# Side chains at the interface of a minibinder and N,N-dimethylformamidase

The target, the small subunit of N,N-dimethylformamidase from Burkholderiales: MYEIQPEDAELLKHFRTTTTKNRPLKLNRLLNRLRMEPMAGKQVIVCTKPYSEYAIGRLGEGRGDPVELAPQRYAKLADAQWALLKIRWAIHSPYPWPSDLD

The starting design, a 93-residue minibinder: NEPEGFVYGSAAELLAALRRLLDEFRGWRAAARTLFGQREILMAFEEEAEFFSDMVDEYLRAGVTSPEFREAVEVFREFLRGVEEFREEIRRQ

Predicted complex (target, then binder):
Amino acid sequence: MYEIQPEDAELLKHFRTTTTKNRPLKLNRLLNRLRMEPMAGKQVIVCTKPYSEYAIGRLGEGRGDPVELAPQRYAKLADAQWALLKIRWAIHSPYPWPSDLD
Amino acid sequence: NEPEGFVYGSAAELLAALRRLLDEFRGWRAAARTLFGQREILMAFEEEAEFFSDMVDEYLRAGVTSPEFREAVEVFREFLRGVEEFREEIRRQ
């Protein structure tokens, strides 16, 4: 399993300026490592209004439980994705979120 | 193996993860009650499909041909068929 390194925090600054088609291999591998969670309780992006509103949701602990939405709403998918990345970094990494990214 | 530091470090680990994925998908699909809940579940597992596609591609590029990896690809294909079936069900509602 890929182990997150302290220098991986430097890759995060490239998230907002790259797309799934042109991400550096190291960044894409880090992003995939940050998605390694069981489905129960997993944080996901939910489209709450088509093309105009997104939220971060959390899958239930039991199958069939409703998805629990966090109260924050995002007009842009990219902003929801950034917020979710910060959450996933906090879950999977022992390193602090770089303060200069906010 | 290239590149170094695969997300799953062995074909056996990848296979186990894909077996869990398929089992979870089937369970979550069967338990979803509402159209909104079904769309949320589909969206989550479409993200998982993208993730595991990258993992399979890593092993393919590394030239892995072990029995564990071949089984992992078959499990992944079964998962993808299930996701497509679920997408079709939702679309028809």

The site ran from a target helix bearing N28, R29, N32 and R35, across the loop methionines M36 and M39, to strand residues K42, V46 and L59 and a loop containing R63 and V67. The binder covered it with two helices and an N-terminal loop, which also reached target Y2.

All structures and effects described here came from a structure prediction model, and real binding may differ. Each step was compared with the template, the best design up to that point.

## The N-terminal loop

In step 1, the mutation G9L decreased predicted affinity. The glycine had only grazed target M1, and the variant could not be placed reliably on the target. The loop may have needed glycine's small size or backbone freedom, but there were no dependable new contacts to support either explanation.

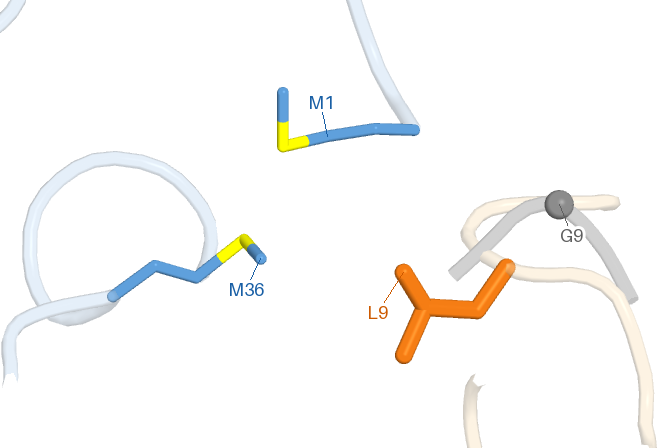
G9L laid onto the template's pose near target M1 and M36, with the old side chain gray, the new one orange and target residues blue. The close-ups each come from a single predicted structure, whose polar contacts are dashed; only those that persist from model to model count as bonds in the text.

Step 2, Y8E, was predicted to be harmless. Tyrosine had rested on target M36, whereas glutamate lay against target M1 and hydrogen-bonded to the backbone of Y2. These contacts may have offset the packing lost here and at binder V7, E24 and M55. The template stayed the same.

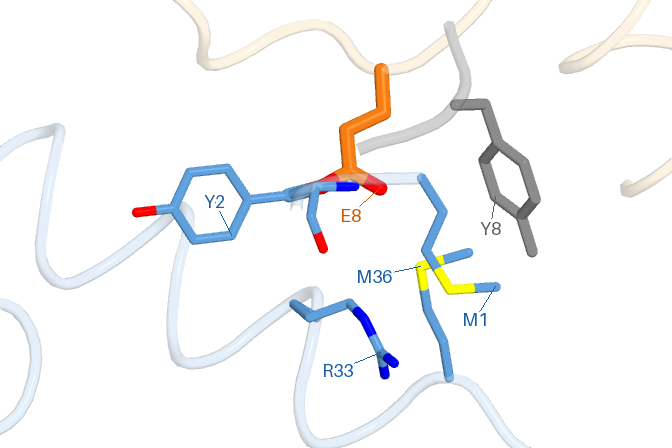
Y8E with target M1, Y2, R33 and M36.

## The two helices across the site

Step 3 combined G27A and W28R, and predicted affinity was about unchanged. Tryptophan had spread across target M39, A40, L59 and the loop around R63. Arginine kept the R63 contact and hydrogen-bonded to the backbone of target G60, while binder A27 also settled against R63. The broad aromatic contact was thus replaceable in this pairing, but neither mutation was kept.

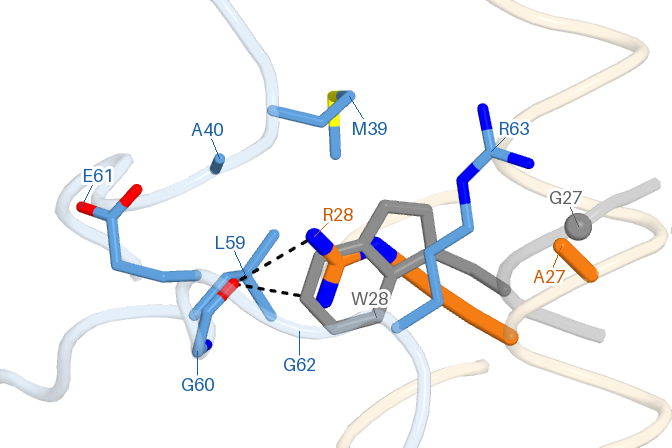
G27A and W28R with target M39, A40 and L59 through R63.

Step 4 introduced F51G, and the modelled interface improved greatly. Phenylalanine in helix 2 had pressed against target N32, R35 and M36, while glycine merely brushed N32 and R35. Elsewhere, binder F36 reached target V46, binder M43 reached target I45, and binder E48 formed a salt bridge with target R35.

The ring had probably held the helix away from the surface. A side chain can make extensive contacts of its own and still prevent its neighbors from making better ones. The F51G variant became the template.

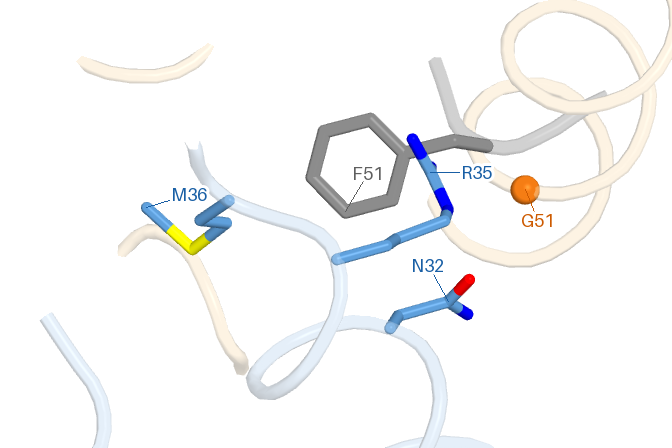
F51G with target N32, R35 and M36.

In step 5, E13L and G27L together left predicted affinity about level. Position 13 in helix 1 went from a marginal contact with target M1 to no persistent contact. Binder L27 leaned on target R63, but binder F36 left target V46. The added hydrophobic surface brought no net benefit and was not retained.

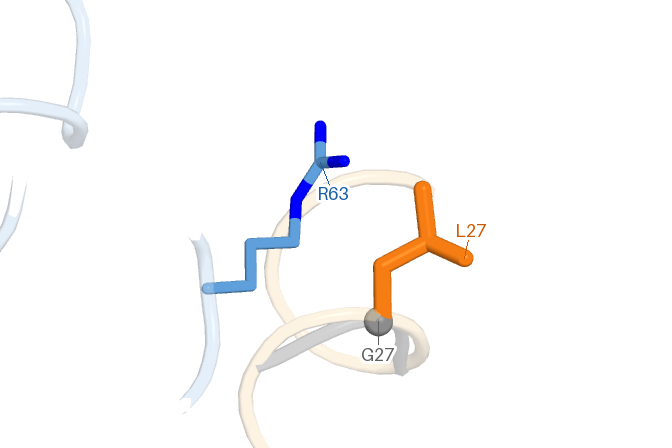
G27L beside target R63.

Step 6, F45L, was predicted to weaken binding greatly. Both side chains, projecting from helix 2, contacted target M39, but leucine lacks the broad aromatic face that suits a methionine. Despite some gains elsewhere, binder E24 lost its salt bridge to target R63, and binder F36 lost target V46. The ring may therefore have helped to seat both helices. The template kept F45.

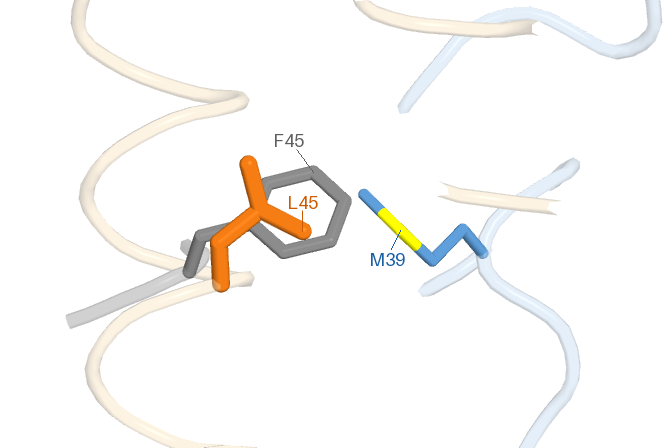
F45L beside target M39.

With E40T in step 7, predicted affinity increased. Glutamate in helix 2 had lain against target V46 and V67, a nonpolar setting in which a charge is costly to bury. The smaller, neutral threonine kept the V67 contact. Binder I41 now met target L59, and binder E50 hydrogen-bonded to target T20, suggesting a better fit along the helix. E40T joined F51G in the template.

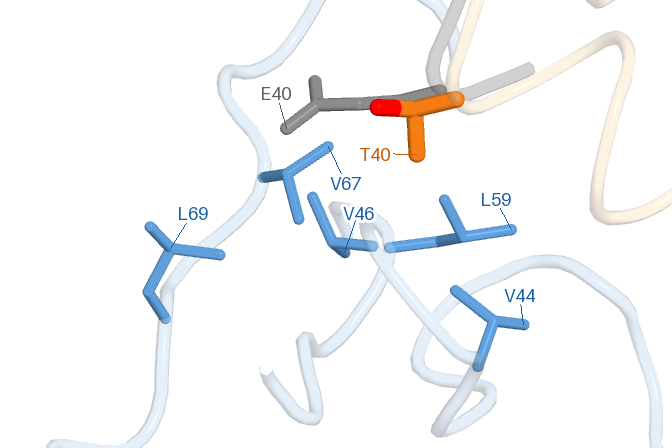
E40T with target V44, V46, L59, V67 and L69.

Step 8 made the charge reversal E48R, and the modelled interface deteriorated. Glutamate in helix 2 had formed salt bridges with target R35 and K42. Arginine removed them and placed its own positive charge near K42, so attraction probably gave way to repulsion. A new bridge from binder E47 to target R35 did not make up the difference, and E48 stayed.

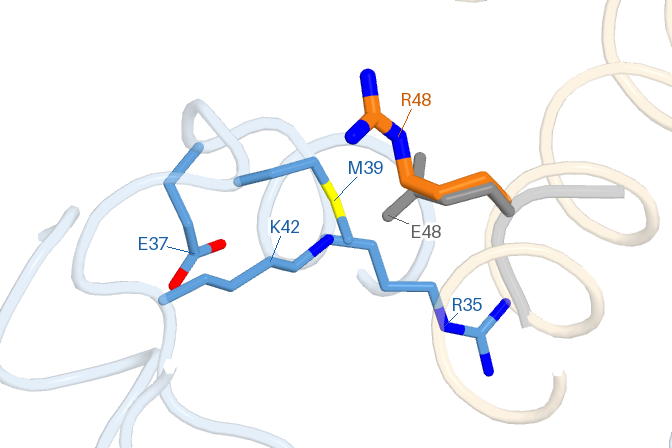
E48R with target R35, E37, M39 and K42.

## Around the target's basic residues

Step 9, E4F, made little difference to predicted affinity. This loop glutamate had only skimmed target R29, and phenylalanine found no lasting partner. Binder G5 also lost its backbone hydrogen bond to R29, without evident cost. The mutation was set aside.

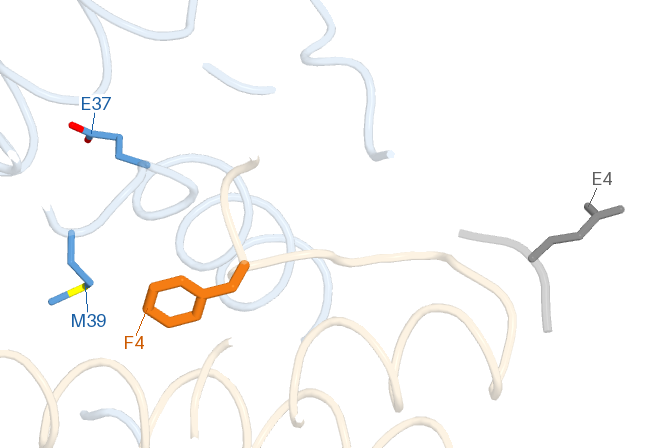
E4F, with the template laid onto the variant's pose and target E37 and M39 drawn.

The pairing of I41V and E48D in step 10 was predicted to be harmful. Each shortened a helix 2 side chain by one carbon. Valine lost isoleucine's contact with target L59, and aspartate bridged to target K42 but no longer to R35. Insufficient reach was plausible at either position, although their effects could not be separated. Neither was carried forward.

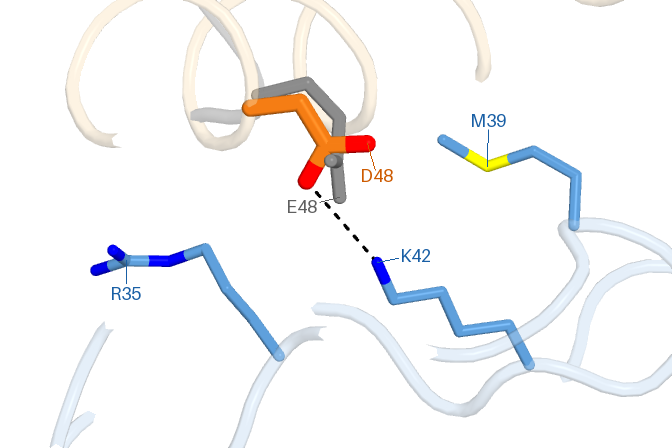
E48D with target R35, M39 and K42.

In step 11, D23T left the modelled interface about as it was. On this template, aspartate in helix 1 made only glancing contact with target R63, as did threonine. Removing the charge apparently cost little, and the template was unchanged.

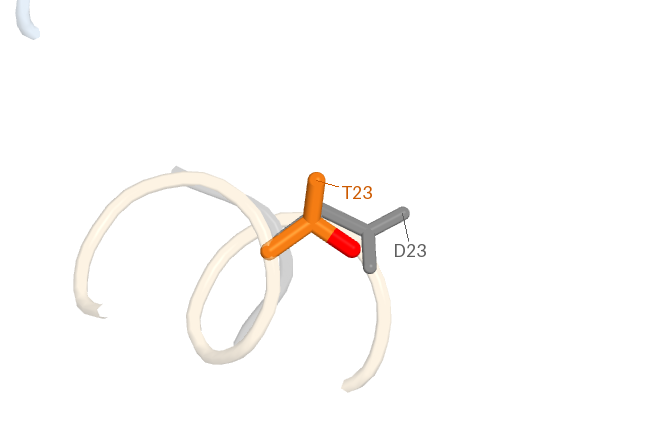
D23T, with no target residue near enough to be drawn.

Step 12 introduced G5D, with no clear change in predicted affinity. The loop glycine's backbone hydrogen bond to target R29 gave way to faint contacts with target Y2 and R29. Binder N1 gained a hydrogen bond to R29, perhaps compensating, while binder E50 lost its bond to target T20. Glycine was retained.

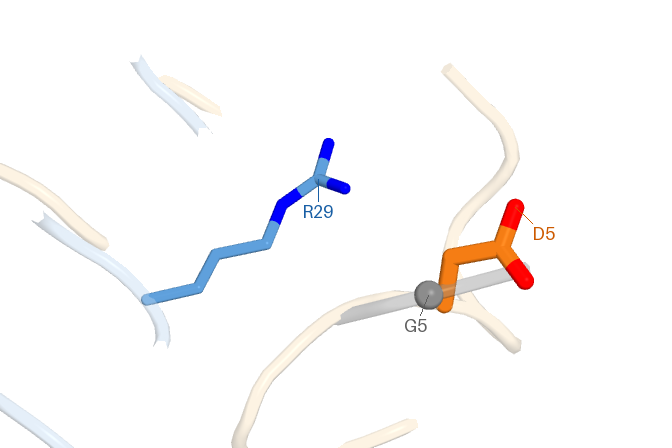
G5D beside target R29.

D54P, in step 13, was predicted to be harmless. Aspartate had sat at the fringe of target N28 and N32, whereas proline rested against N28. Proline usually strains a helix, but this contact and new packing by binder M43 and E48 may have balanced any penalty. It was not adopted.

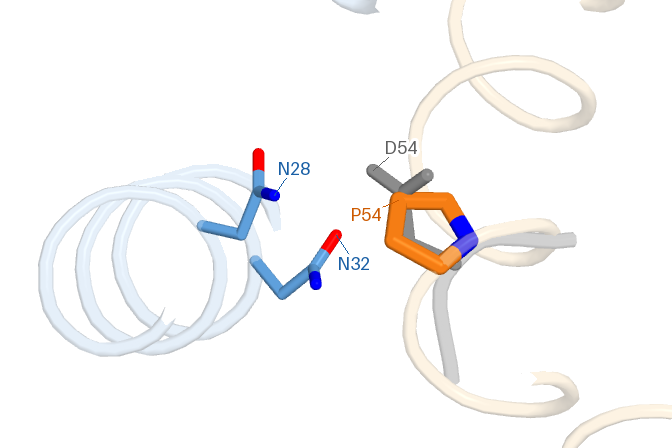
D54P with target N28 and N32.

After E4D in step 14, predicted affinity held steady. Position 4 went from slight contact with target R29 to a backbone hydrogen bond with it. Since phenylalanine had also been tolerated, the identity of this side chain seemed to matter little. The template kept glutamate.

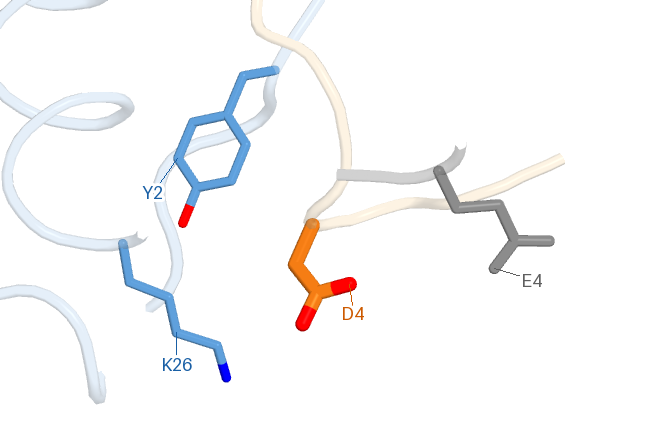
E4D, with the template laid onto the variant's pose and target Y2 and K26 drawn.

Step 15, D23E, was predicted neither to strengthen nor to weaken binding. Even with its extra reach, glutamate hardly engaged target R63. This agreed with the threonine result in suggesting a peripheral position, and D23 remained.

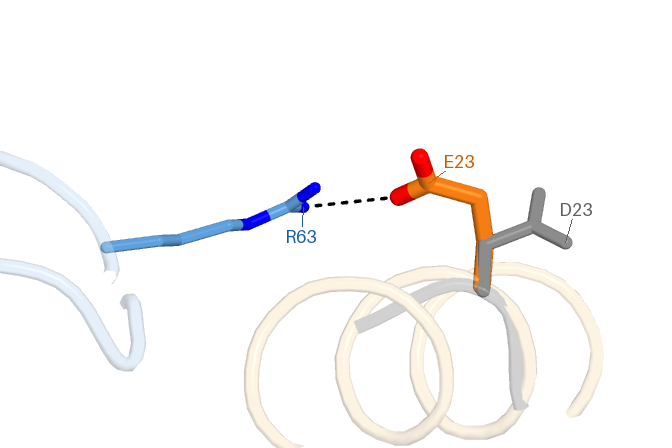
D23E near target R63.

## The polar margins

Step 16 introduced E47Y, and predicted affinity stayed much the same. Glutamate in helix 2 had lain along target R35 and formed a salt bridge with target R88. Tyrosine instead hydrogen-bonded to target Q81, and binder E50 lost its hold on target T20. The contacts did not fully explain why these losses were tolerated. The mutation was not kept.

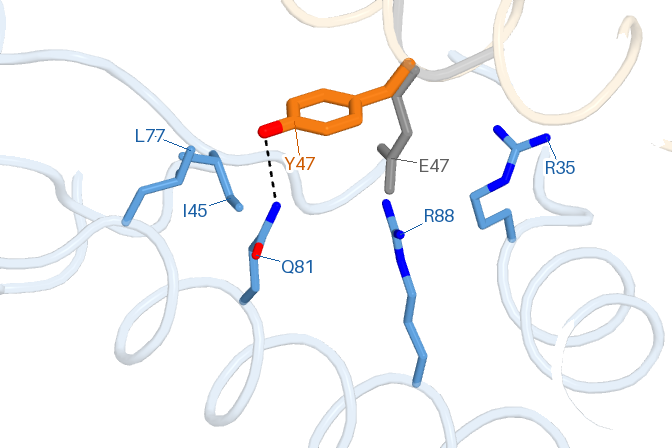
E47Y with target R35, I45, L77, Q81 and R88.

In step 17, G27Y was predicted to be harmless. Glycine in helix 1 had brushed target R63, and tyrosine brushed target E61 and G62 instead. Binder E24, W28 and A31 lost interactions with R63, but E24 hydrogen-bonded to the backbone of target M39 and W28 met target G60. This edge appeared to accept several arrangements, and the template was unchanged.

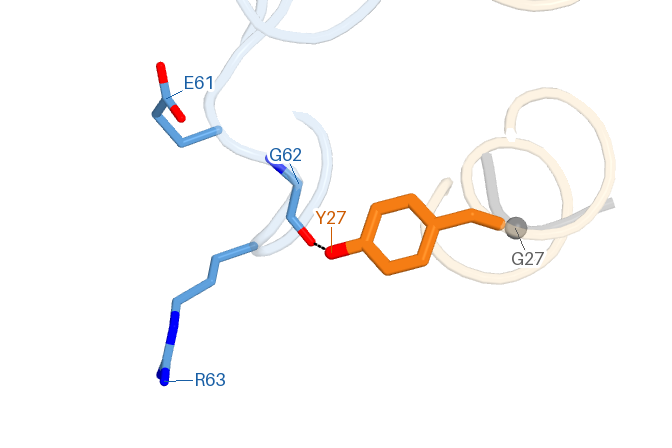
G27Y with target E61, G62 and R63.

Step 18 combined F6A and D54T, which together were predicted to strengthen binding. In the loop, alanine gave up most of phenylalanine's contact with target R29, and binder V7 exchanged its backbone hydrogen bond with target Y2 for packing. In helix 2, threonine fitted against target N28 and hydrogen-bonded to N32, where aspartate had made little contact.

Threonine offers both a methyl group and a hydroxyl, which plausibly suited these asparagines. Neither mutation was tested alone, however, so the gain belonged to the pair. Both were kept.

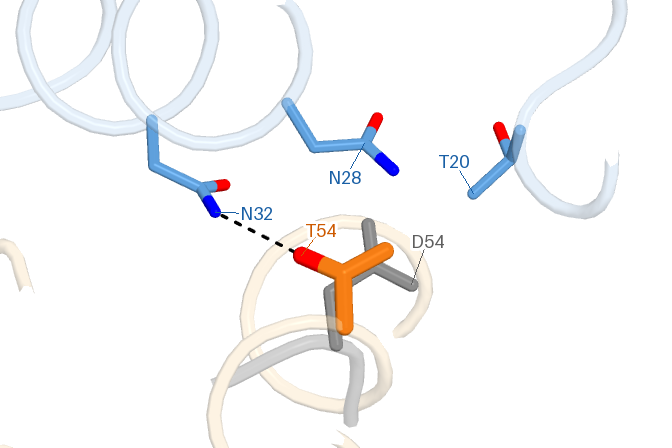
D54T with target T20, N28 and N32.

## The whole interface

The best design came from step 18 and carried F6A, E40T, F51G and D54T. Its predicted affinity was far higher than that of the start, and its interface was modelled with confidence.

Its sequence: NEPEGAVYGSAAELLAALRRLLDEFRGWRAAARTLFGQRTILMAFEEEAEGFSTMVDEYLRAGVTSPEFREAVEVFREFLRGVEEFREEIRRQ

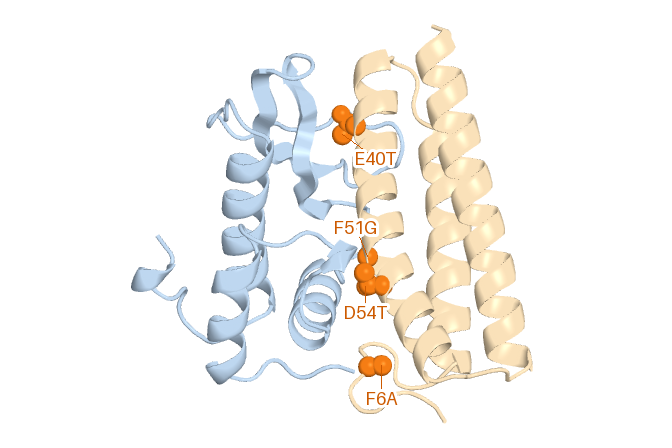
The final complex, with the target pale blue, the binder pale orange and side chains that differ from the start as orange spheres.

## What the target wanted from a binder

The predictions placed most weight on binder helix 2. They favored phenylalanine at 45 against target M39, glycine at 51 opposite target N32 and R35, and small, neutral threonine at 40 beside target V67. They also favored glutamate at 48, bridging target R35 and K42, alongside isoleucine at 41 on target L59. Threonine at 54, facing target N28 and N32, was favored in combination with alanine at 6.

Binder positions 4, 5, 8, 13, 23, 27 and 47 tolerated the substitutions tried, as did 28 when changed along with 27. The predictions argued against leucine at 9 or 45, a bulky ring at 51, glutamate on the nonpolar patch opposite 40, a positive charge at 48, and shortening 41 and 48 together.